Target, a putative HNH homing endonuclease: MSEVETFVKIEGFEKYEVSNLGKVRNIKSGRILKPWIVPNGYLMHQLCENNKKKNLFLHRIIATAFIDNPEEKPQVNHIDENKLNNDLNNLEWCTVKENNIHGTRMKRIAEKHFKKVIQLDLNDNVLNEFESMVQAEQETGVSRRNISSCCNGKRKSAGRFKWRKK

Starting binder: MKFKNQEEVFDEMHKRLSDEELKKLLAIAFKKYGVDLSDENQSDEWQKKMDKAFKLVAKRFKKKLKKEEKQ

Predicted structure:
């Protein structure tokens, strides 16, 4: 399985970009920055803009760039509890309460990976069924984040399709 | 060995030190400056403490390199 790597500018830092694969690069030089593993296990970058330094956790950089947060939840959670796994499908915005509920994390992982998804046209005709949001993303190119938002009623459409969980 | 900027120091540190060694150096510096890694606000004060910690780690690394070059 391959994804096309896409870089976007990091908000507030015009010199740096982050990719959907979690790489942070300096735009001018193309240099890929190596993150720090800090004592609590998170990955972190130091970025500079206008002689100001900011220390930013990598999972927050990625989630801010690629995962919608319409409810303005304060935390970014590693779904599999592995702080080094910053794959986009392993990150979610969450509240303190959601993050602290043990056991619920494993249920959320199962629900995200194994829920069947129905693709519809804008006239509500069924076009396809996928075994998972991951498969739907792979086959259509529509972000599974946006597919999930459609399935949860937070978005009307994604990629010019409607999406429902089965 | 001369460094043009802090990024070059950090690149050399990543080259020479394991992730576990780097974590240990950071832990010492974070303790010295009172960096709270559970602090979700990452305020300007938190950022200043973090910057001081990274500067200390870089300074100690450079001092260690100079000592090794004399031996």
């Amino acid at each position: 399985m391959s994804e096309v790597e896409t870089f976007v500018k990091i908000e507030g830092f015009e010199k740096y970009e982050v990719s959907n694969l979690g790489k942070v690069r300096n735009i001018k030089s193309g240099r890929i920055l190596k993150p720090w593993i800090v004592p609590n296990g998170y990955l972190m970058h130091q970025l500079c803009e206008n002689n100001k330094k900011k220390n930013l956790f990598l999972h927050r950089i990625i989630a801010t760039a690629f995962i919608d947060n319409p409810e303005e939840k304060p935390q970014v959670n590693h779904i599999d509890e592995n702080k080094l796994n910053n794959d986009l499908n392993n990150l979610e915005w969450c509240t303190v309460k959601e993050n602290n509920i043990h056991g619920t994390r494993m249920k959320r992982i199962a629900e995200k990976h194994f829920k069947k998804v129905i693709q519809l046209d804008l006239n509500d005709n069924v076009l396809n069924e996928f075994e998972s949001m991951v498969q739907a993303e792979q086959e259509t190119g529509v972000s599974r984040r946006n597919i999930s938002s459609c399935c949860n009623g937070k978005r009307k459409s994604a990629g010019r399709f409607k999406w429902r969980k089965k | 060995m001369k460094f043009k900027n802090q990024e070059e120091v950090f690149d050399e540190m990543h080259k020479r030190l394991s992730d576990e060694e780097l974590k240990k150096l950071l832990a010492i510096a974070f303790k010295k400056y009172g960096v709270d890694l559970s602090d979700e606000n990452q305020s300007d004060e938190w950022q200043k403490k973090m910057d001081k910690a990274f500067k200390l780690v870089a300074k100690r690394f450079k001092k260690k390199l100079k000592k090794e070059e004399k031996q």

All structures and effects reported here were computed by structure prediction rather than measured.

## Round 1: position 51

The first edit put asparagine in place of Asp51, a residue of the binder's helix 3 that hydrogen-bonded to target Asn55. The variant came out ahead in the prediction and became the baseline. Asn51 kept that bond and added others to the target's Gln46 and Lys53 backbone, while binder Phe54 lost touch with Gln46. The amide may have helped because, unlike a carboxylate, it can donate a hydrogen bond to a backbone carbonyl.

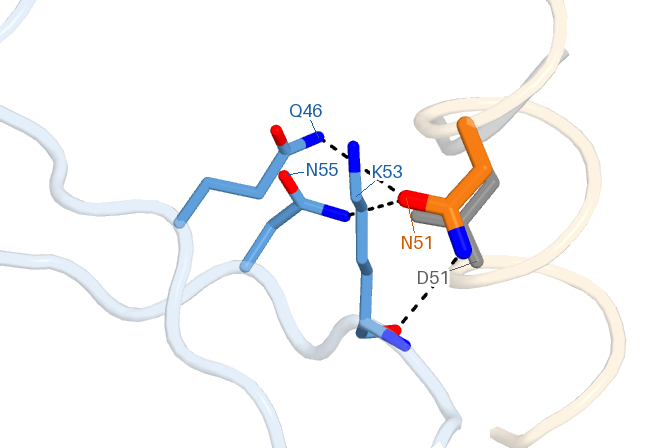
Asparagine (orange) in place of Asp51 (gray), with target Gln46, Lys53 and Asn55 (blue). These views use one predicted model apiece and draw its polar contacts as dashes; the text counts only contacts that most of the models share.

## Round 2: positions 23 and 54

Leucine went in place of both Lys23, which lay against target Ile37 and Pro39 from helix 2, and Phe54, which met target Trp36 and Asn55 from helix 3. Computed binding went down, and the baseline stood. Leu23 added a contact with target Val38, but Leu54 reached only Trp36. The smaller side chain at 54 may have filled its site less well, although the edits were not separated.

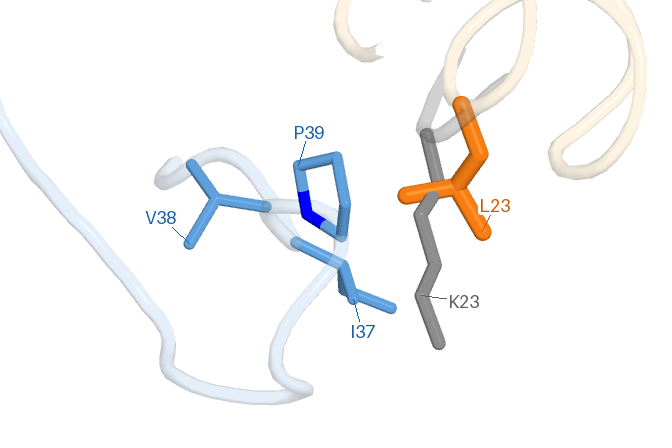
Leucine in place of Lys23, with target Ile37, Val38 and Pro39.

## Round 3: positions 10 and 51

This round put leucine in place of Phe10, in helix 1 against target Trp36, and glutamate in place of Asn51, the partner of target Gln46, Lys53 and Asn55. Predicted binding was about level, and neither edit was kept. Leu10 still met Trp36, whereas Glu51 only grazed Asn55. New hydrogen bonds from binder His14 and Glu40 may have offset those lost at 51.

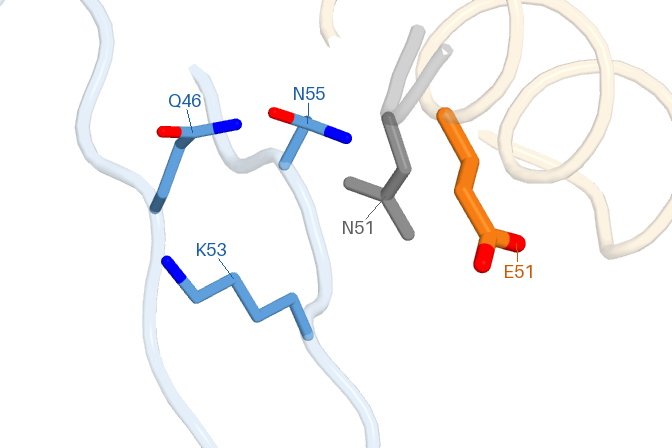
Glutamate in place of Asn51, with target Gln46, Lys53 and Asn55.

## Round 4: position 24

The single edit was glutamate in place of Lys24, a helix 2 residue with no lasting target contact. Computed binding scarcely moved, and the lysine stayed. Glu24 found no partner either, which probably explains why reversing the charge mattered so little.

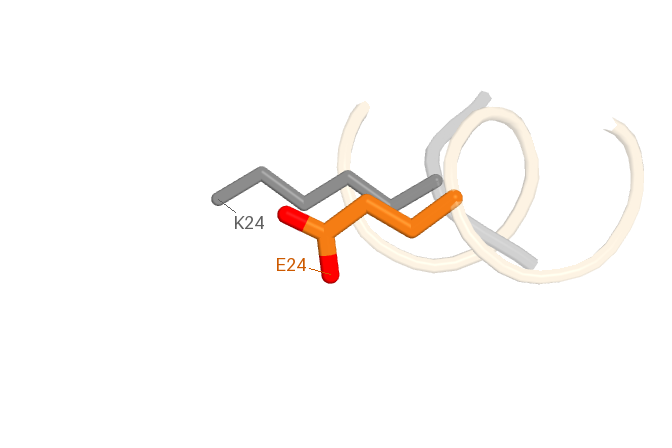
Glutamate in place of Lys24, with no target residue near enough to draw.

## Round 5: positions 14, 37 and 42

Arginine went in place of His14, which touched target Lys34 and Trp36 from helix 1. In the loop between helices 2 and 3, threonine went in place of Leu37, beside target Val38, Pro39 and Asn40, and glutamate in place of Gln42, beside target Phe57. The set was expected neither to help nor to hurt, and was dropped.

Arg14 hydrogen-bonded to the target's Lys34 backbone, Thr37 did so to Asn40, and Glu42 formed a salt bridge with Arg60. However, Thr37 left Val38 and Pro39, and binder Leu26 left Trp36 and Val38. Polar gains may have been cancelled by lost nonpolar contact.

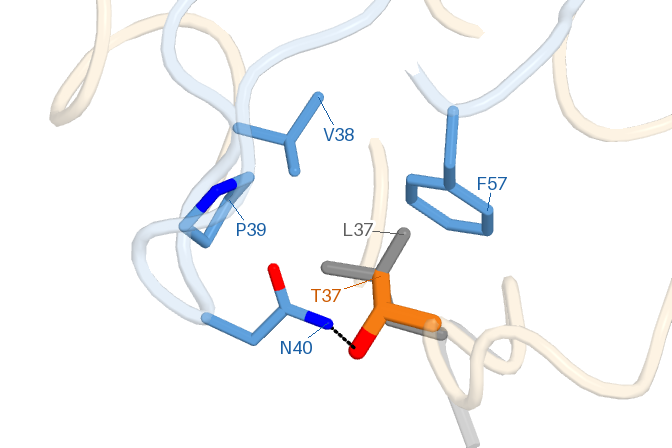
Threonine in place of Leu37, with target Val38, Pro39, Asn40 and Phe57.

## Round 6: position 27

Glutamine was tried in place of Ala27, which rested against target Pro39 from helix 2. The prediction was essentially unchanged, so alanine remained. Gln27 made the same contact and no hydrogen bond to the target, suggesting that a longer side chain fitted here but had little to gain.

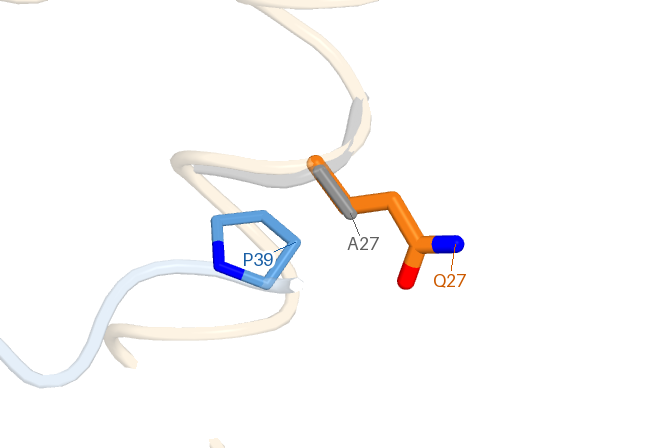
Glutamine in place of Ala27, with target Pro39.

## Round 7: positions 50, 51 and 54

Helix 3 received glycine in place of Met50, histidine in place of Asn51 and leucine in place of Phe54. All the old residues touched target Asn55; Met50 also met Met44, Asn51 bonded to Gln46 and Lys53, and Phe54 met Trp36. The variant came out far behind in the prediction and was discarded. It could not be placed reliably, so its contacts were unknown. Glycine may have destabilized the helix while the other edits disturbed its binding face.

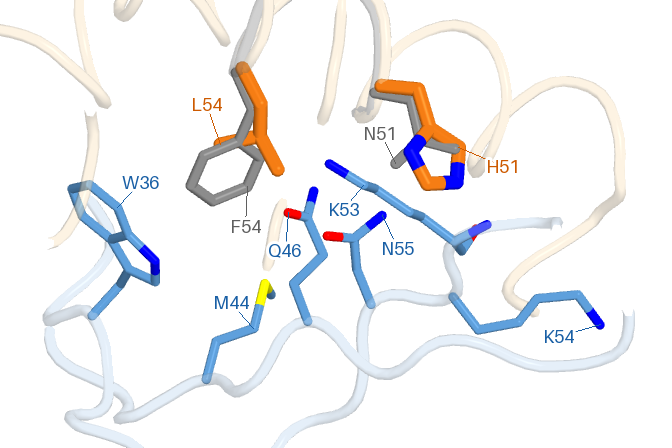
Histidine in place of Asn51 and leucine in place of Phe54, overlaid on the baseline pose near target Trp36, Gln46 and Asn55.

## Round 8: positions 7 and 26

Alanine went in place of Glu7, which formed a salt bridge from helix 1 to target Arg31, and lysine in place of Leu26, which lay against target Trp36, Val38 and Pro39 from helix 2. The pair was predicted to diminish binding greatly and was rejected. No trustworthy complex emerged. A charge pushed into that nonpolar patch was a plausible cause, but the removed salt bridge could also have contributed.

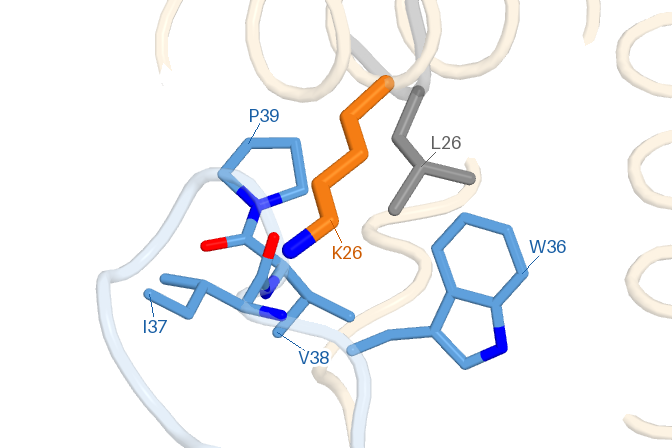
Lysine in place of Leu26, overlaid on the baseline pose with target Trp36, Ile37, Val38 and Pro39.

## Round 9: positions 22, 27 and 51

The edits were isoleucine in place of Leu22, a helix 2 neighbor of target Trp36; serine in place of Ala27, beside target Pro39; and tyrosine in place of Asn51, bonded to target Gln46, Lys53 and Asn55. Computed binding went down sharply, and none was retained. With the binding mode uncertain, the cause was unresolved. Tyrosine may have crowded the polar site, and isoleucine and serine both favor helices less than the residues they replaced.

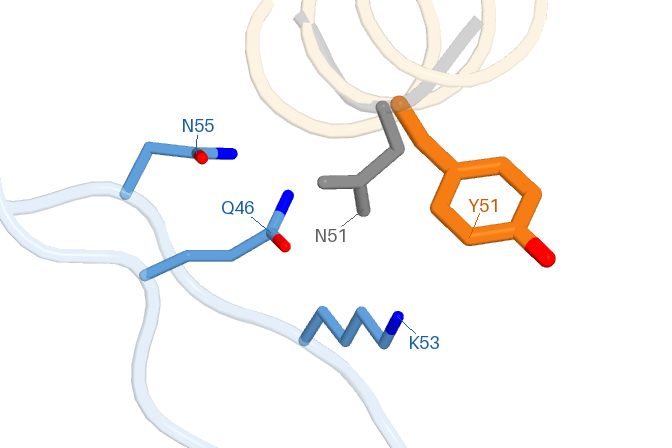
Tyrosine in place of Asn51, overlaid on the baseline pose with target Gln46, Lys53 and Asn55.

## Round 10: positions 23, 30 and 50

Glutamate went in place of both Lys23, next to target Ile37 and Pro39, and Met50, next to target Met44 and Asn55. Leucine went in place of Phe30, which covered target Val38 and Pro39 from helix 2. Together they were expected to hurt badly, and the baseline held. The model gave no dependable arrangement of the chains. Carboxylates beside largely nonpolar surface, or the loss of the aromatic ring, could have been responsible.

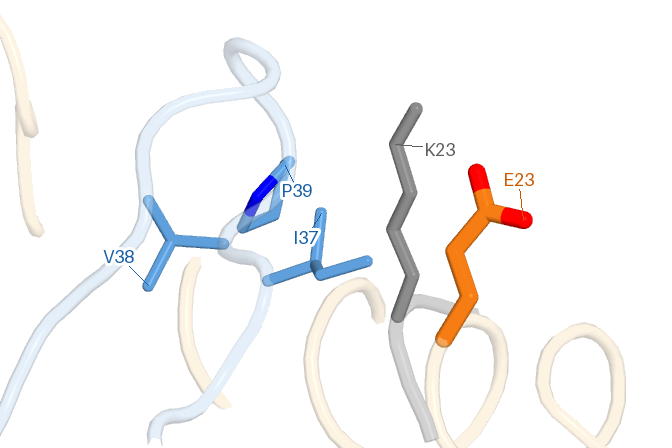
Glutamate in place of Lys23, overlaid on the baseline pose with target Ile37, Val38 and Pro39.

## Round 11: positions 11, 42 and 51

This variant had tyrosine in place of Asp11, a helix 1 salt-bridge partner of target Arg31; valine in place of Gln42, beside target Phe57; and glycine in place of Asn51, bonded to target Gln46, Lys53 and Asn55. It came out behind in the prediction and was set aside. Tyr11 leaned on Arg31 without pairing its charge, Val42 hardly reached Phe57, and Gly51 only brushed Asn55. Weakening all these sites at once probably accounted for the decline.

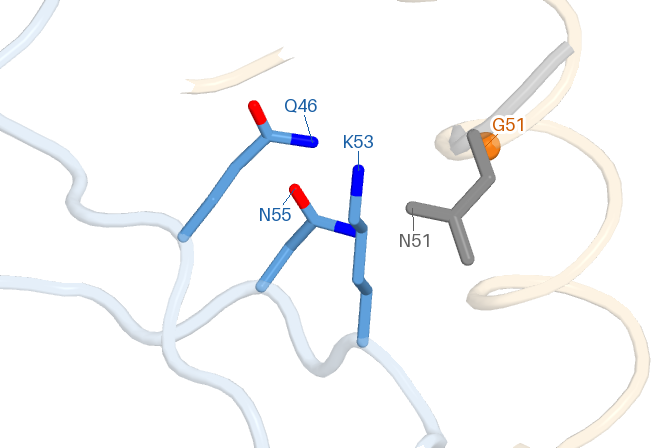
Glycine in place of Asn51, with target Gln46, Lys53 and Asn55.

## Round 12: positions 19, 40 and 51

Asparagine went in place of Asp19, in helix 2 against target Ile37. Arginine went in place of both Glu40, a loop residue touching target Gln75, and Asn51, with its bonds to target Gln46, Lys53 and Asn55. Computed binding held roughly steady, and the edits were not adopted.

Asn19 stayed against Ile37, while Arg40 had no persistent partner. Arg51 kept the Lys53 backbone bond despite approaching the like-charged target Lys52. Its ability to donate a hydrogen bond may have let it stand in for asparagine.

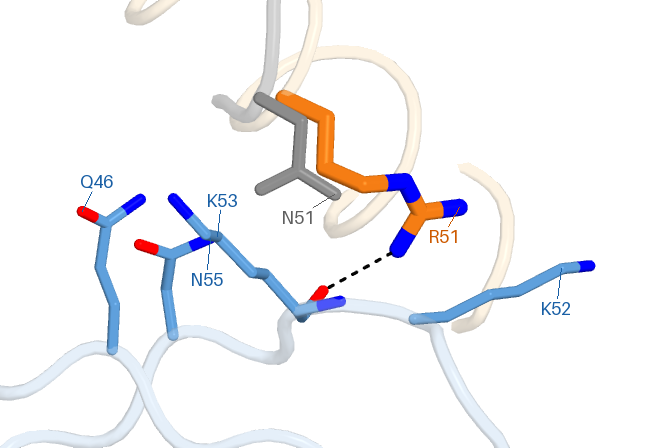
Arginine in place of Asn51, with target Gln46, Lys52, Lys53 and Asn55.

## Round 13: positions 6, 25 and 50

Glutamate went in place of Gln6, which only skimmed target Gln46 and Lys53 from helix 1. With it came tyrosine in place of Leu25, a helix 2 residue without stable target contact, and alanine in place of Met50, against target Met44 and Asn55. The combination was predicted to boost binding and became the baseline.

Glu6 formed a salt bridge with Lys53, Tyr25 stayed clear of the target, and Ala50 touched only Asn55. Binder Phe54 also regained Gln46. The charge pair was a likely contributor, though it was not isolated. Methionine's bulk appeared dispensable with helix-favoring alanine in its place.

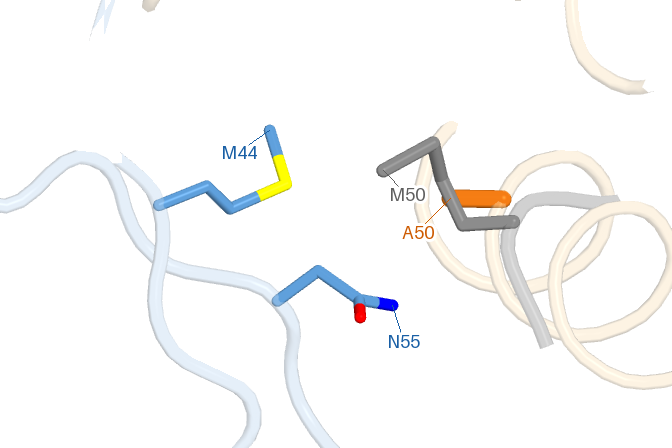
Alanine in place of Met50, with target Met44 and Asn55.

## Round 14: positions 10 and 22

The edits were leucine in place of Phe10 and lysine in place of Leu22, both neighbors of target Trp36. Computed binding went up, and both were carried into the baseline.

Each new residue still touched Trp36, although Lys22 sat near the positive charge of target Lys34. Elsewhere, binder Phe30 gained contact with target Met44, Leu37 with Phe57, and Glu40 with Arg60. The local contacts did not explain the gain, which may have reflected a small shift in how the binder sat.

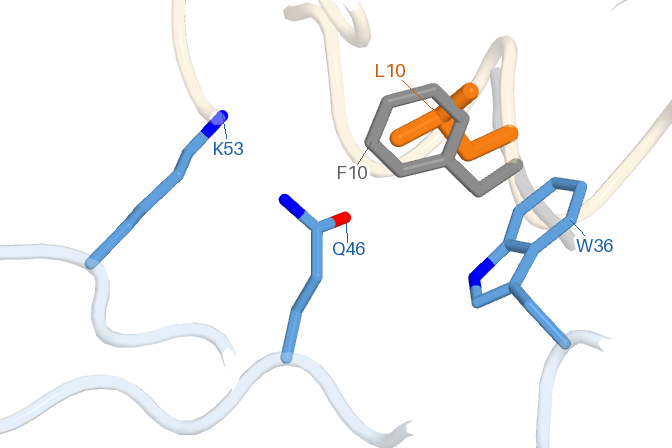
Leucine in place of Phe10, with target Trp36, Gln46 and Lys53.

## Round 15: positions 14, 40 and 51

Isoleucine went in place of His14, which touched target Trp36 and bonded to the Lys34 backbone. Asparagine went in place of Glu40, by then salt-bridged to target Arg60, bonded to the Val76 backbone and touching Gln75. Alanine went in place of Asn51, bonded to the target's Asn55 and Lys53 backbone.

The edits were predicted to diminish binding severely and were discarded. No credible placement was found. Disturbing polar anchors in helix 1, the loop and helix 3 together may have left too little to orient the binder.

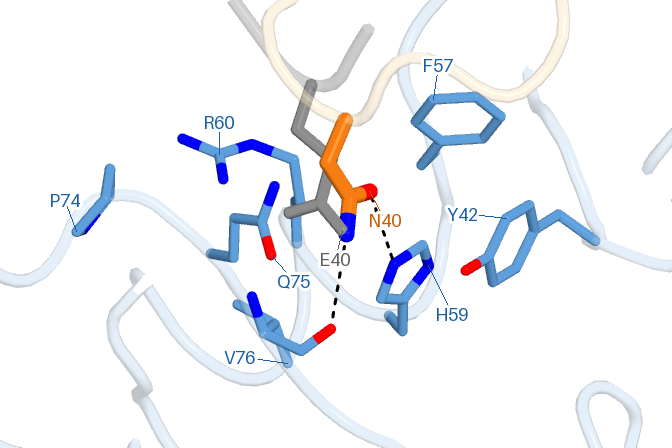
Asparagine in place of Glu40, with target residues including Arg60, Gln75 and Val76.

## Round 16: positions 37, 40 and 50

Isoleucine was put in place of Leu37, which touched target Val38, Pro39, Asn40 and Phe57; proline in place of Glu40, the partner of target Arg60, Gln75 and Val76; and arginine in place of Ala50, beside target Asn55. These were expected to hurt, and the baseline was retained.

Ile37 kept only Asn40, Pro40 had just a glancing contact with Gln75, and Arg50 still met Asn55. The loop's lost contacts were the likeliest cause, perhaps because a branched residue and a rigid proline altered its shape.

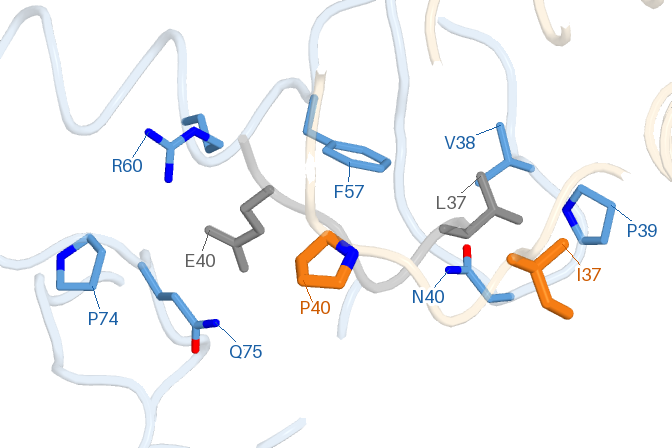
Isoleucine in place of Leu37 and proline in place of Glu40, with target residues including Val38, Asn40, Phe57, Arg60 and Gln75.

## Round 17: positions 40 and 42

The loop received glutamine in place of Glu40, which engaged target Arg60, Gln75 and Val76, and phenylalanine in place of Gln42, which touched target Phe57 and bonded to the Asn55 backbone. The variant came out about even in the prediction and was not kept.

Gln40 traded the Arg60 salt bridge for a hydrogen bond and retained Gln75 and Val76. Phe42 lost the backbone bond but lay against Phe57 and Arg60. Reach and hydrogen bonding may therefore have mattered more than charge at 40.

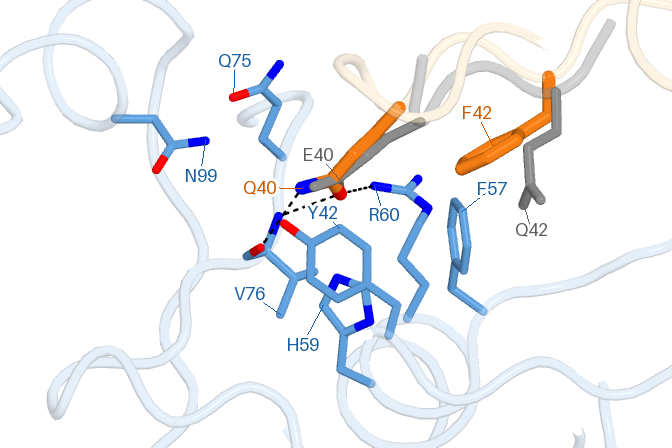
Glutamine in place of Glu40 and phenylalanine in place of Gln42, with target residues including Phe57, Arg60, Gln75 and Val76.

## Final design and target preferences

The best design was the round 14 baseline: MKFKNEEEVLDEMHKRLSDEEKKKYLAIAFKKYGVDLSDENQSDEWQKKANKAFKLVAKRFKKKLKKEEKQ

It carried the new residues Glu6, Leu10, Lys22, Tyr25, Ala50 and Asn51. It came out far ahead of the starting binder in the prediction, with a confidently modelled interface.

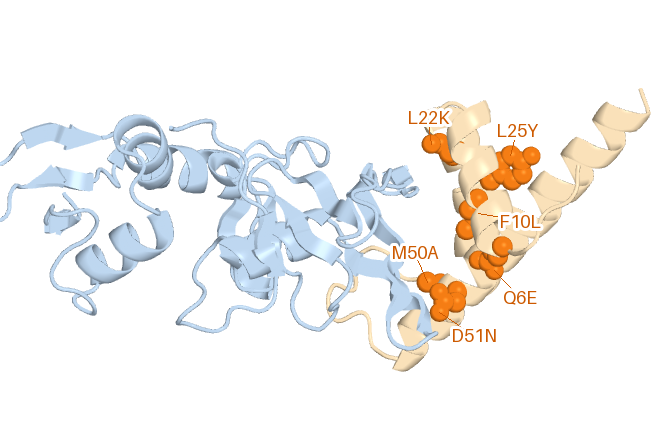
The final complex, with the target pale blue, the binder pale orange and the side chains that differ from the start as orange spheres.

The predictions favored broad, mostly nonpolar coverage of the target's Trp36, Val38, Pro39 and Met44. Binder Leu10, Met13, His14, the aliphatic stem of Lys22, Leu26 and Phe54 surrounded Trp36, while Leu26, Phe30 and Leu37 covered Val38 and Pro39. Binder Trp46 lay against target Asn55 and Phe57, and alanine sufficed at 50.

Around that core, the favored design set acidic residues against the target's basic ones: binder Glu6 with Lys53, Glu7 and Asp11 with Arg31, Asp44 with Lys54, and Glu40 with Arg60, where glutamine was also tolerated. The binder amides Gln42, Gln47 and Asn51 hydrogen-bonded along the target strand from Lys53 to Asn55. Asparagine over aspartate at 51 was the only predicted gain traced to a single edit.

The predictions argued against charge at binder position 26, smaller side chains at 30 or 54, glycine in helix 3, large rings at 51, proline at 40, and removing several polar anchors at once. Each of these cautions came from combined edits, so the blame for any one substitution remained an inference.